Designing an antibody against a DUF6968 domain from Oxalobacteraceae

The antibody covered a surface of strands, loops and one face of a helix, where charged side chains mixed with aromatic and aliphatic ones. Its target was a DUF6968 domain-containing protein from Oxalobacteraceae. All structures and binding outcomes here came from a model, and none was measured.

Target sequence: MKIENPTIIATEEIIWLREDGDEILIQANVGKPYEQVGAWACPAALIGVDGRYPDIVGGSSMQALHLAIRLIRQRLEHLIDAGEVLLYRNDRNCRWDLDSLNTSFGLG

Starting heavy-chain and light-chain variable domains: VH: QVQLQQSGPELVKPGASVKISCKASGYTFTSYDMNWVKQRPGQGLEWIGRINPNSGRTNYSEKFKGKATLTADKSSSTAYMHLSSLTSVDSAVYFCAREYYDDDDSPGMDYWGQGTSVTVSS VL: DILLTQSPAILSVSPGERVSLSCRASQSIEFFLHWYQQRTNGSPRPLIKYATELVSGIPSRFSGSGSGTDFTLNINSVESEDIADYFCQQRYSRTYTFGAGTKLELK

The two are predicted to dock like this:
Amino acid sequence: MKIENPTIIATEEIIWLREDGDEILIQANVGKPYEQVGAWACPAALIGVDGRYPDIVGGSSMQALHLAIRLIRQRLEHLIDAGEVLLYRNDRNCRWDLDSLNTSFGLG
Amino acid sequence: QVQLQQSGPELVKPGASVKISCKASGYTFTSYDMNWVKQRPGQGLEWIGRINPNSGRTNYSEKFKGKATLTADKSSSTAYMHLSSLTSVDSAVYFCAREYYDDDDSPGMDYWGQGTSVTVSS
Amino acid sequence: DILLTQSPAILSVSPGERVSLSCRASQSIEFFLHWYQQRTNGSPRPLIKYATELVSGIPSRFSGSGSGTDFTLNINSVESEDIADYFCQQRYSRTYTFGAGTKLELK
């Protein structure tokens, strides 16, 4: 299920540096959790990589939010583990690594 | 309307090479990756690889490294796949398929070419 | 590579029957599983994305379920136009793989 027009509450922008110097802007978006019957759901997206995910389901608004952020972190970790170069938008000399993922998205 | 038009059937001898074309229309060719997929008669689908038509960057399935080479021509909006050193296991139908990633959340291979039959005789 | 095993290989049905097609992954792929339909002499077309999300324009008699390693495509009342091959694809890895397919045919 995907709620229409989610309210985005957090964004992280990441530069995916490709071979030949080509750059793709990745946008990691998390939306406001909302209640379903017996559950909560959180919009999540990794634009430039996976697009928008199905809204992430949890037993509480806190859990749904945590699970959405965790998914995004895991997908970014997958790219780094595959040898992809991810840079900070504001500093092309800084790469994202597992420590910076932990700092910005929490522990895996 | 999005359309992927592939080149016609190929009948070739073992050891030869073939180059299959996939001409895109109805969308901005350079904005979407192009995938190539193999289908042997009565069997499933095998992903060969993809190409970014803007930069020329490719990714290949390990199985097809050294067998397939993907290229793209921005000026003609045409993707190409070159298959080398053909043997009977290379006899198949080959598809190109557009990769869709946009923030309207329709990721996947949404439009496919009609397929190109390659037959390696002997 | 992530192996996808589809079963059954061939499923024979009468119109109006409910059918379930299975796809099993060799490791967890979470919800990163898509379904495609290929009619005789046709090209594949997308059917289900992210395990459960119906592609726009696909009839509501189609549905998908599952996560992790076990996934199911359901057709709740088969119509003659649904006679086709059905393939699952994983997109968890950047190296995509497909299942071998299930052929749906009329009795």

Residues are numbered sequentially along each chain, not by an antibody numbering scheme. Each step was made on the best design so far and compared with it, and mutations were carried forward only where stated.

Step 1. Mutating light-chain tyrosine 50 to arginine was predicted to be very harmful. In CDR-L2, the tyrosine had hydrogen-bonded to the backbone of target Asp50 and rested against target Tyr53 and Pro54. With arginine, the model could not place the antibody reliably. A flexible, charged side chain was probably a poor substitute for the flat ring.

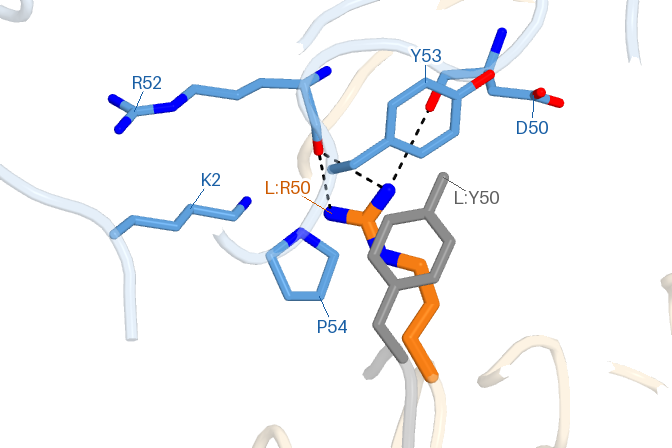
Light-chain tyrosine 50 to arginine, with the old side chain gray, the new one orange, and target residues including Asp50, Tyr53 and Pro54 blue. Each close-up shows one of several predicted models, with close polar atoms joined by dashes; the text follows the consensus of the predictions, so the two can differ.

Step 2. Changing heavy-chain arginine 57 to serine ranked better and was kept. This CDR-H2 arginine had pressed against target Arg18, bringing two positive charges together. Serine only grazed target Arg18 and Asp20, so the gain likely came from relieving repulsion.

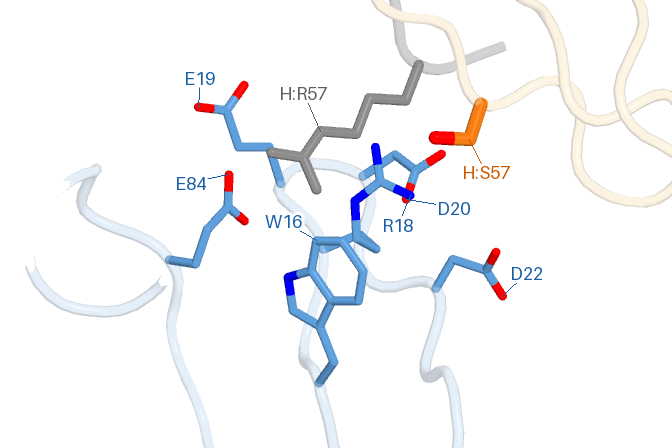
Heavy-chain arginine 57 to serine, with target Arg18, Asp20 and Asp22.

Step 3. Light-chain arginine 94 to methionine, in CDR-L3, left the ranking about the same. The arginine had lain against target Trp16, also near the charge of target Arg18. Methionine kept the tryptophan contact and reached target Leu79. Removing a like-charge pair evidently did not guarantee a gain.

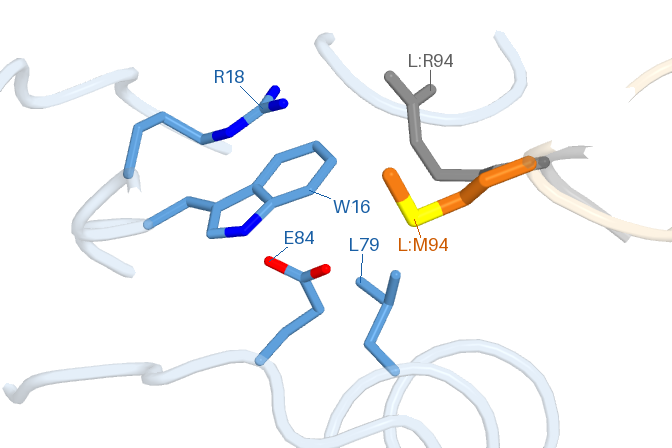
Light-chain arginine 94 to methionine, with target Trp16, Arg18, Leu79 and Glu84.

Step 4. With light-chain phenylalanine 32 changed to alanine, the antibody was far less likely to bind, by the model. This CDR-L1 ring had spanned target Asp50 and Tyr53 in a loop-and-strand stretch and Leu71 and Arg75 on the helix. The variant had no dependable binding position, probably because a methyl group left that space unfilled.

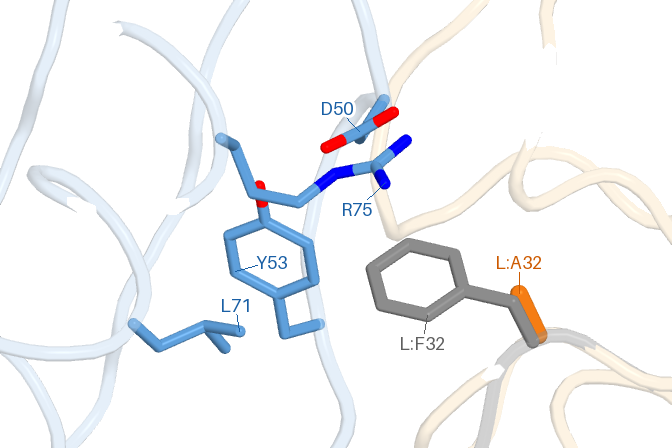
Light-chain phenylalanine 32 to alanine, laid onto the earlier design's pose, with target Asp50, Tyr53, Leu71 and Arg75.

Step 5. Heavy-chain serine 55 to lysine was predicted to be harmless but no help. The CDR-H2 serine had hydrogen-bonded to target Asp22. Lysine lay against that aspartate without forming a salt bridge, so placing opposite charges nearby was not enough.

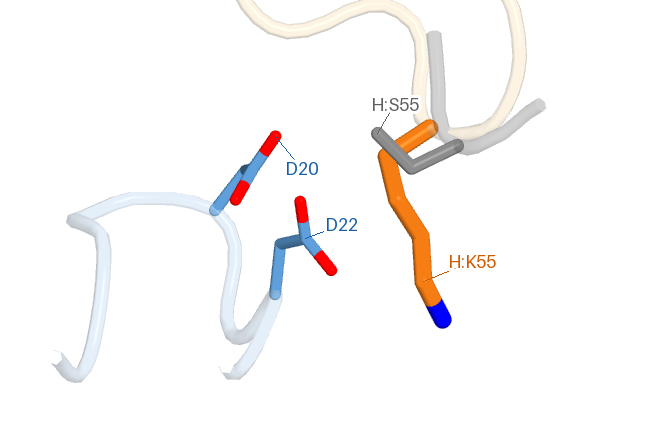
Heavy-chain serine 55 to lysine, with target Asp20 and Asp22.

Step 6. Light-chain phenylalanine 32 to leucine ranked far worse. Leucine still touched target Arg75 but lost Asp50, Tyr53 and Leu71, while light-chain Arg94 picked up target Leu79. Together with the alanine result, this suggested that the site needed the ring's size and flat shape as well as its hydrophobicity.

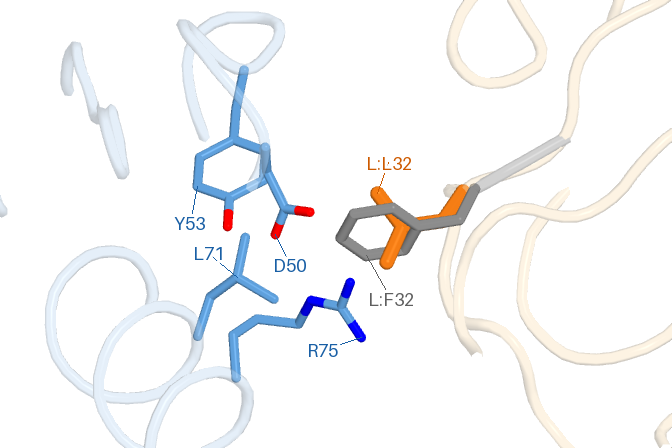
Light-chain phenylalanine 32 to leucine, with target Asp50, Tyr53, Leu71 and Arg75.

Step 7. Two CDR-H3 mutations, heavy-chain tyrosine 101 to valine and aspartate 102 to tyrosine, were together predicted to bind better, and both were retained. Tyr101 had touched target Ile47 and hydrogen-bonded to the backbone of target Gly48. Valine made a backbone-to-backbone hydrogen bond with Gly48 and nestled against it and target Val49. Asp102 had made no lasting contact, whereas its replacement brushed Ile47 and Gly48. The pair may have fitted this nonpolar stretch more closely, but neither mutation could be credited alone.

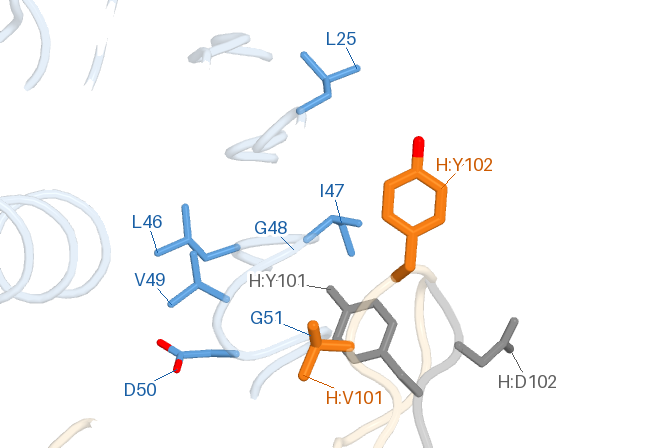
Heavy-chain tyrosine 101 to valine and aspartate 102 to tyrosine, with target Ile47, Gly48 and Val49.

Step 8. Heavy-chain glycine 108 to serine ranked better and joined the best design so far. Neither residue at this CDR-H3 position touched the target consistently. Elsewhere, heavy-chain Val101 lost target Val49, light-chain Phe31 lost target Ile56, and light-chain Glu30 lost a hydrogen bond to target Gln74. The contacts did not explain the gain, although replacing glycine may have steadied the loop.

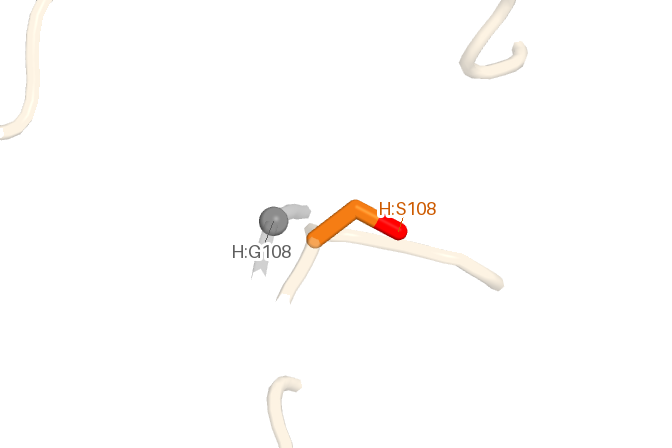
Heavy-chain glycine 108 to serine, with no target residue close enough to be drawn.

Step 9. Replacing light-chain glutamate 30 with tyrosine made little difference to predicted binding. The CDR-L1 glutamate had only skimmed target Leu71 and Gln74, whereas tyrosine hydrogen-bonded to Gln74. Light-chain Phe31 also regained target Ile56, and light-chain Arg94 formed a salt bridge with target Glu84. The added contacts brought no clear advantage.

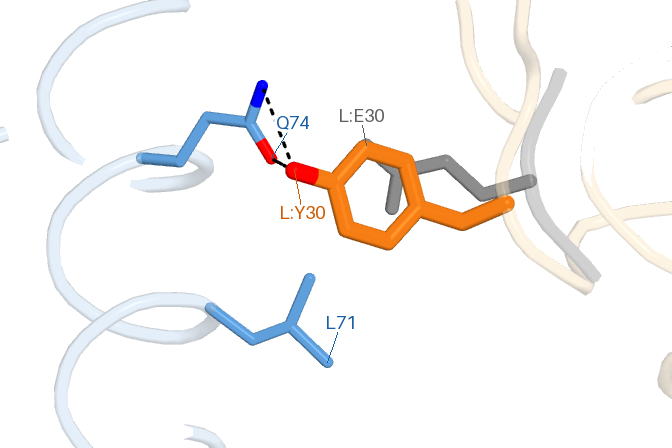
Light-chain glutamate 30 to tyrosine, with target Leu71 and Gln74.

Step 10. Light-chain arginine 91 to lysine was predicted to bind worse. The CDR-L3 arginine's salt bridge with target Asp50 gave way to a backbone hydrogen bond with target Arg75. Light-chain Phe31 regained target Ile56, but heavy-chain Asp105 lost its backbone bond to target Arg52. Since the charge was unchanged, arginine's reach and broad guanidinium group probably mattered.

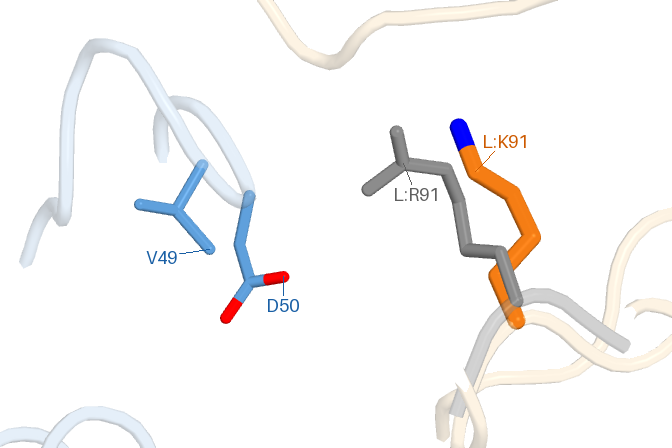
Light-chain arginine 91 to lysine, with target Val49 and Asp50.

Step 11. Heavy-chain serine 55 to arginine ranked about level with the best design so far. Arginine stayed against target Asp22 but traded serine's hydrogen bond there for one to the backbone of target Asp20. Like lysine, it made no salt bridge, and the position appeared tolerant.

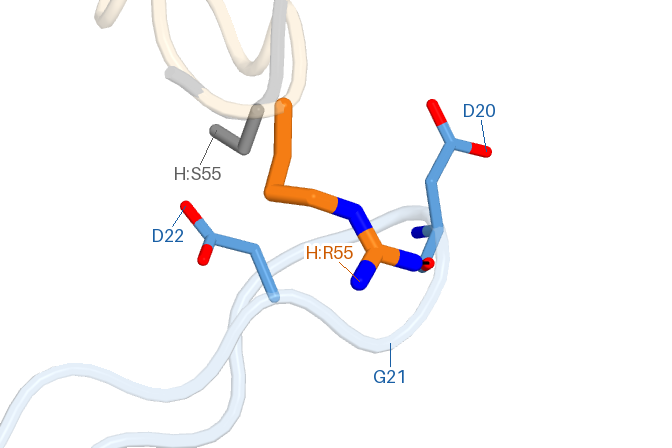
Heavy-chain serine 55 to arginine, with target Asp20, Gly21 and Asp22.

Step 12. Changing light-chain phenylalanine 31 to arginine made binding much less likely, by the model. The CDR-L1 ring had covered target Tyr53, Pro54 and Leu71, and without it no convincing complex emerged. This largely nonpolar patch probably could not accommodate a charge in place of the ring.

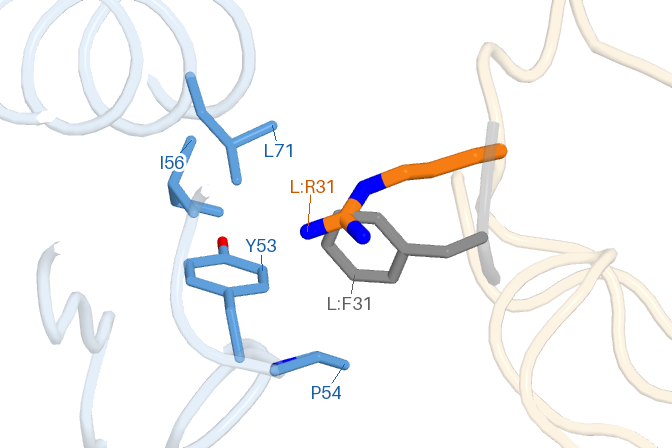
Light-chain phenylalanine 31 to arginine, with target Tyr53, Pro54, Ile56 and Leu71.

Step 13. Heavy-chain aspartate 105 to leucine was predicted to be neutral. This CDR-H3 position lost its salt bridge with target Lys2 but kept its backbone-to-backbone hydrogen bond with target Arg52. The salt bridge thus seemed dispensable, and the main chain may have mattered more.

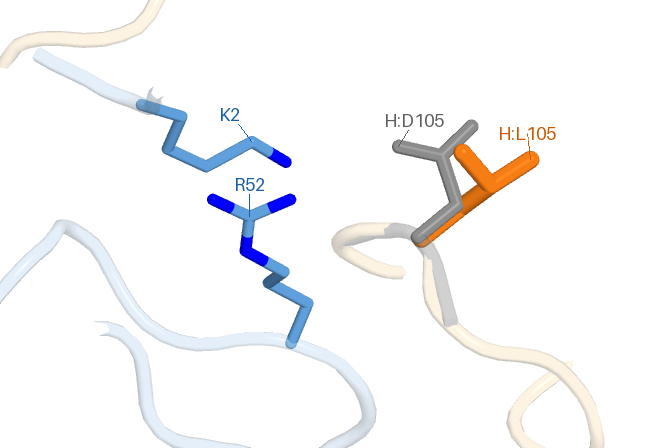
Heavy-chain aspartate 105 to leucine, with target Lys2 and Arg52.

Step 14. Next door, heavy-chain serine 106 to aspartate ranked far worse. Serine had hydrogen-bonded to target Lys2 and the backbone of target Arg52. Aspartate formed a salt bridge with Lys2 but lost the Arg52 bond, and heavy-chain Asp105 lost its links to both. Light-chain Glu30 regained its bond to target Gln74. Another negative charge in this acidic loop, in place of a hydroxyl donor, probably disrupted its pairing with the target backbone.

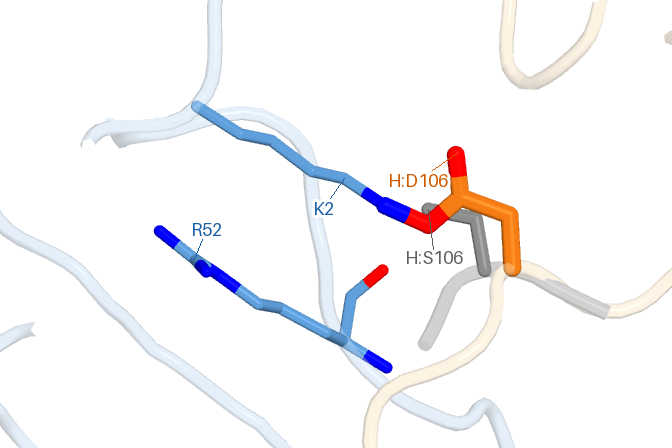
Heavy-chain serine 106 to aspartate, with target Lys2 and Arg52.

Step 15. The ranking hardly moved when heavy-chain asparagine 59 was mutated to histidine. The CDR-H2 asparagine had hydrogen-bonded to target Arg18, while histidine made no stable contact. Light-chain Arg94 gained contact with target Leu79 and a salt bridge with target Glu84. The lost bond was either minor or compensated.

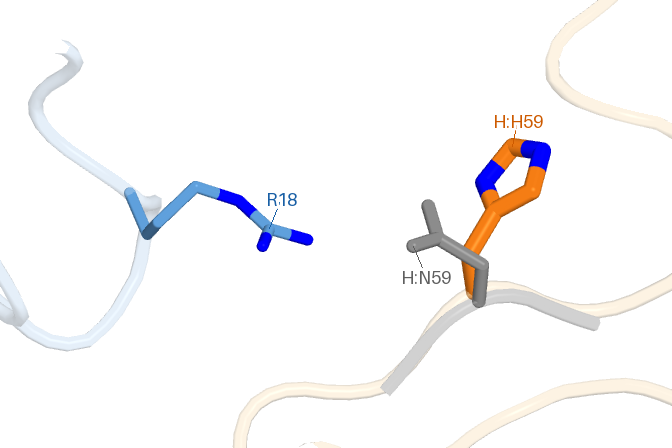
Heavy-chain asparagine 59 to histidine, with target Arg18.

Step 16. Heavy-chain asparagine 52 to arginine was predicted to be helpful and was kept. The CDR-H2 asparagine had scarcely reached target Asp22 and Ile24. Arginine formed a salt bridge with the first and lay against the second, plausibly suiting both with its charged tip and long stem. Heavy-chain Ser57 also gained a hydrogen bond to target Asp20 and contact with Asp22, and light-chain Arg94 bridged to target Glu84.

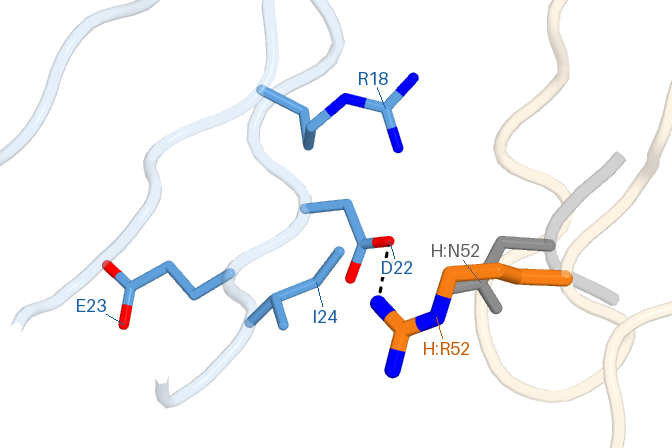
Heavy-chain asparagine 52 to arginine, with target Arg18, Asp22, Glu23 and Ile24.

The best design overall carried heavy-chain Arg52, Ser57, Val101, Tyr102 and Ser108, with the light chain unchanged. It ranked far better than the start, and its interface was predicted with confidence.

Final design: VH: QVQLQQSGPELVKPGASVKISCKASGYTFTSYDMNWVKQRPGQGLEWIGRIRPNSGSTNYSEKFKGKATLTADKSSSTAYMHLSSLTSVDSAVYFCAREYVYDDDSPSMDYWGQGTSVTVSS VL: DILLTQSPAILSVSPGERVSLSCRASQSIEFFLHWYQQRTNGSPRPLIKYATELVSGIPSRFSGSGSGTDFTLNINSVESEDIADYFCQQRYSRTYTFGAGTKLELK

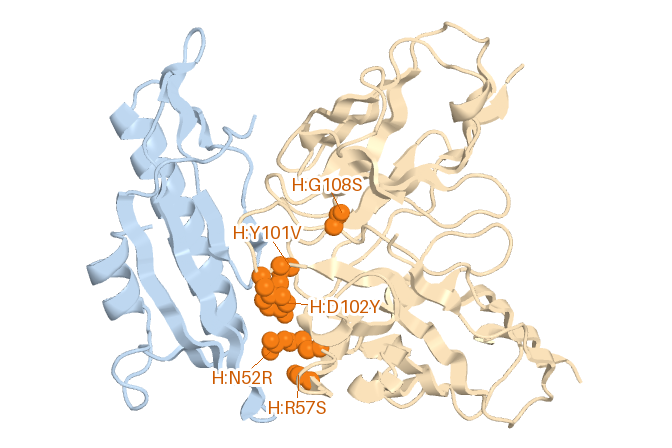
The whole final complex, with the target pale blue, the binder pale orange, and side chains that differ from the start as orange spheres.

The predictions favored aromatic rings at light-chain 31, 32 and 50, covering target Tyr53, Pro54, Leu71 and Arg75, and arginine at light-chain 91 to pair with target Asp50. On the heavy chain, they favored arginine at 52 against target Asp22 and Ile24, and a small neutral residue at 57. In CDR-H3 they favored Val101 with Tyr102 beside target Gly48, Ser106 bonding to target Lys2 and the Arg52 backbone, and serine over glycine at 108. Heavy-chain 55, 59 and 105 and light-chain 30 and 94 tolerated the replacements tried.

The model argued against arginine at light-chain 31 or 50, smaller aliphatic residues at light-chain 32, lysine at light-chain 91, a positive charge at heavy-chain 57 beside target Arg18, and an acid at heavy-chain 106.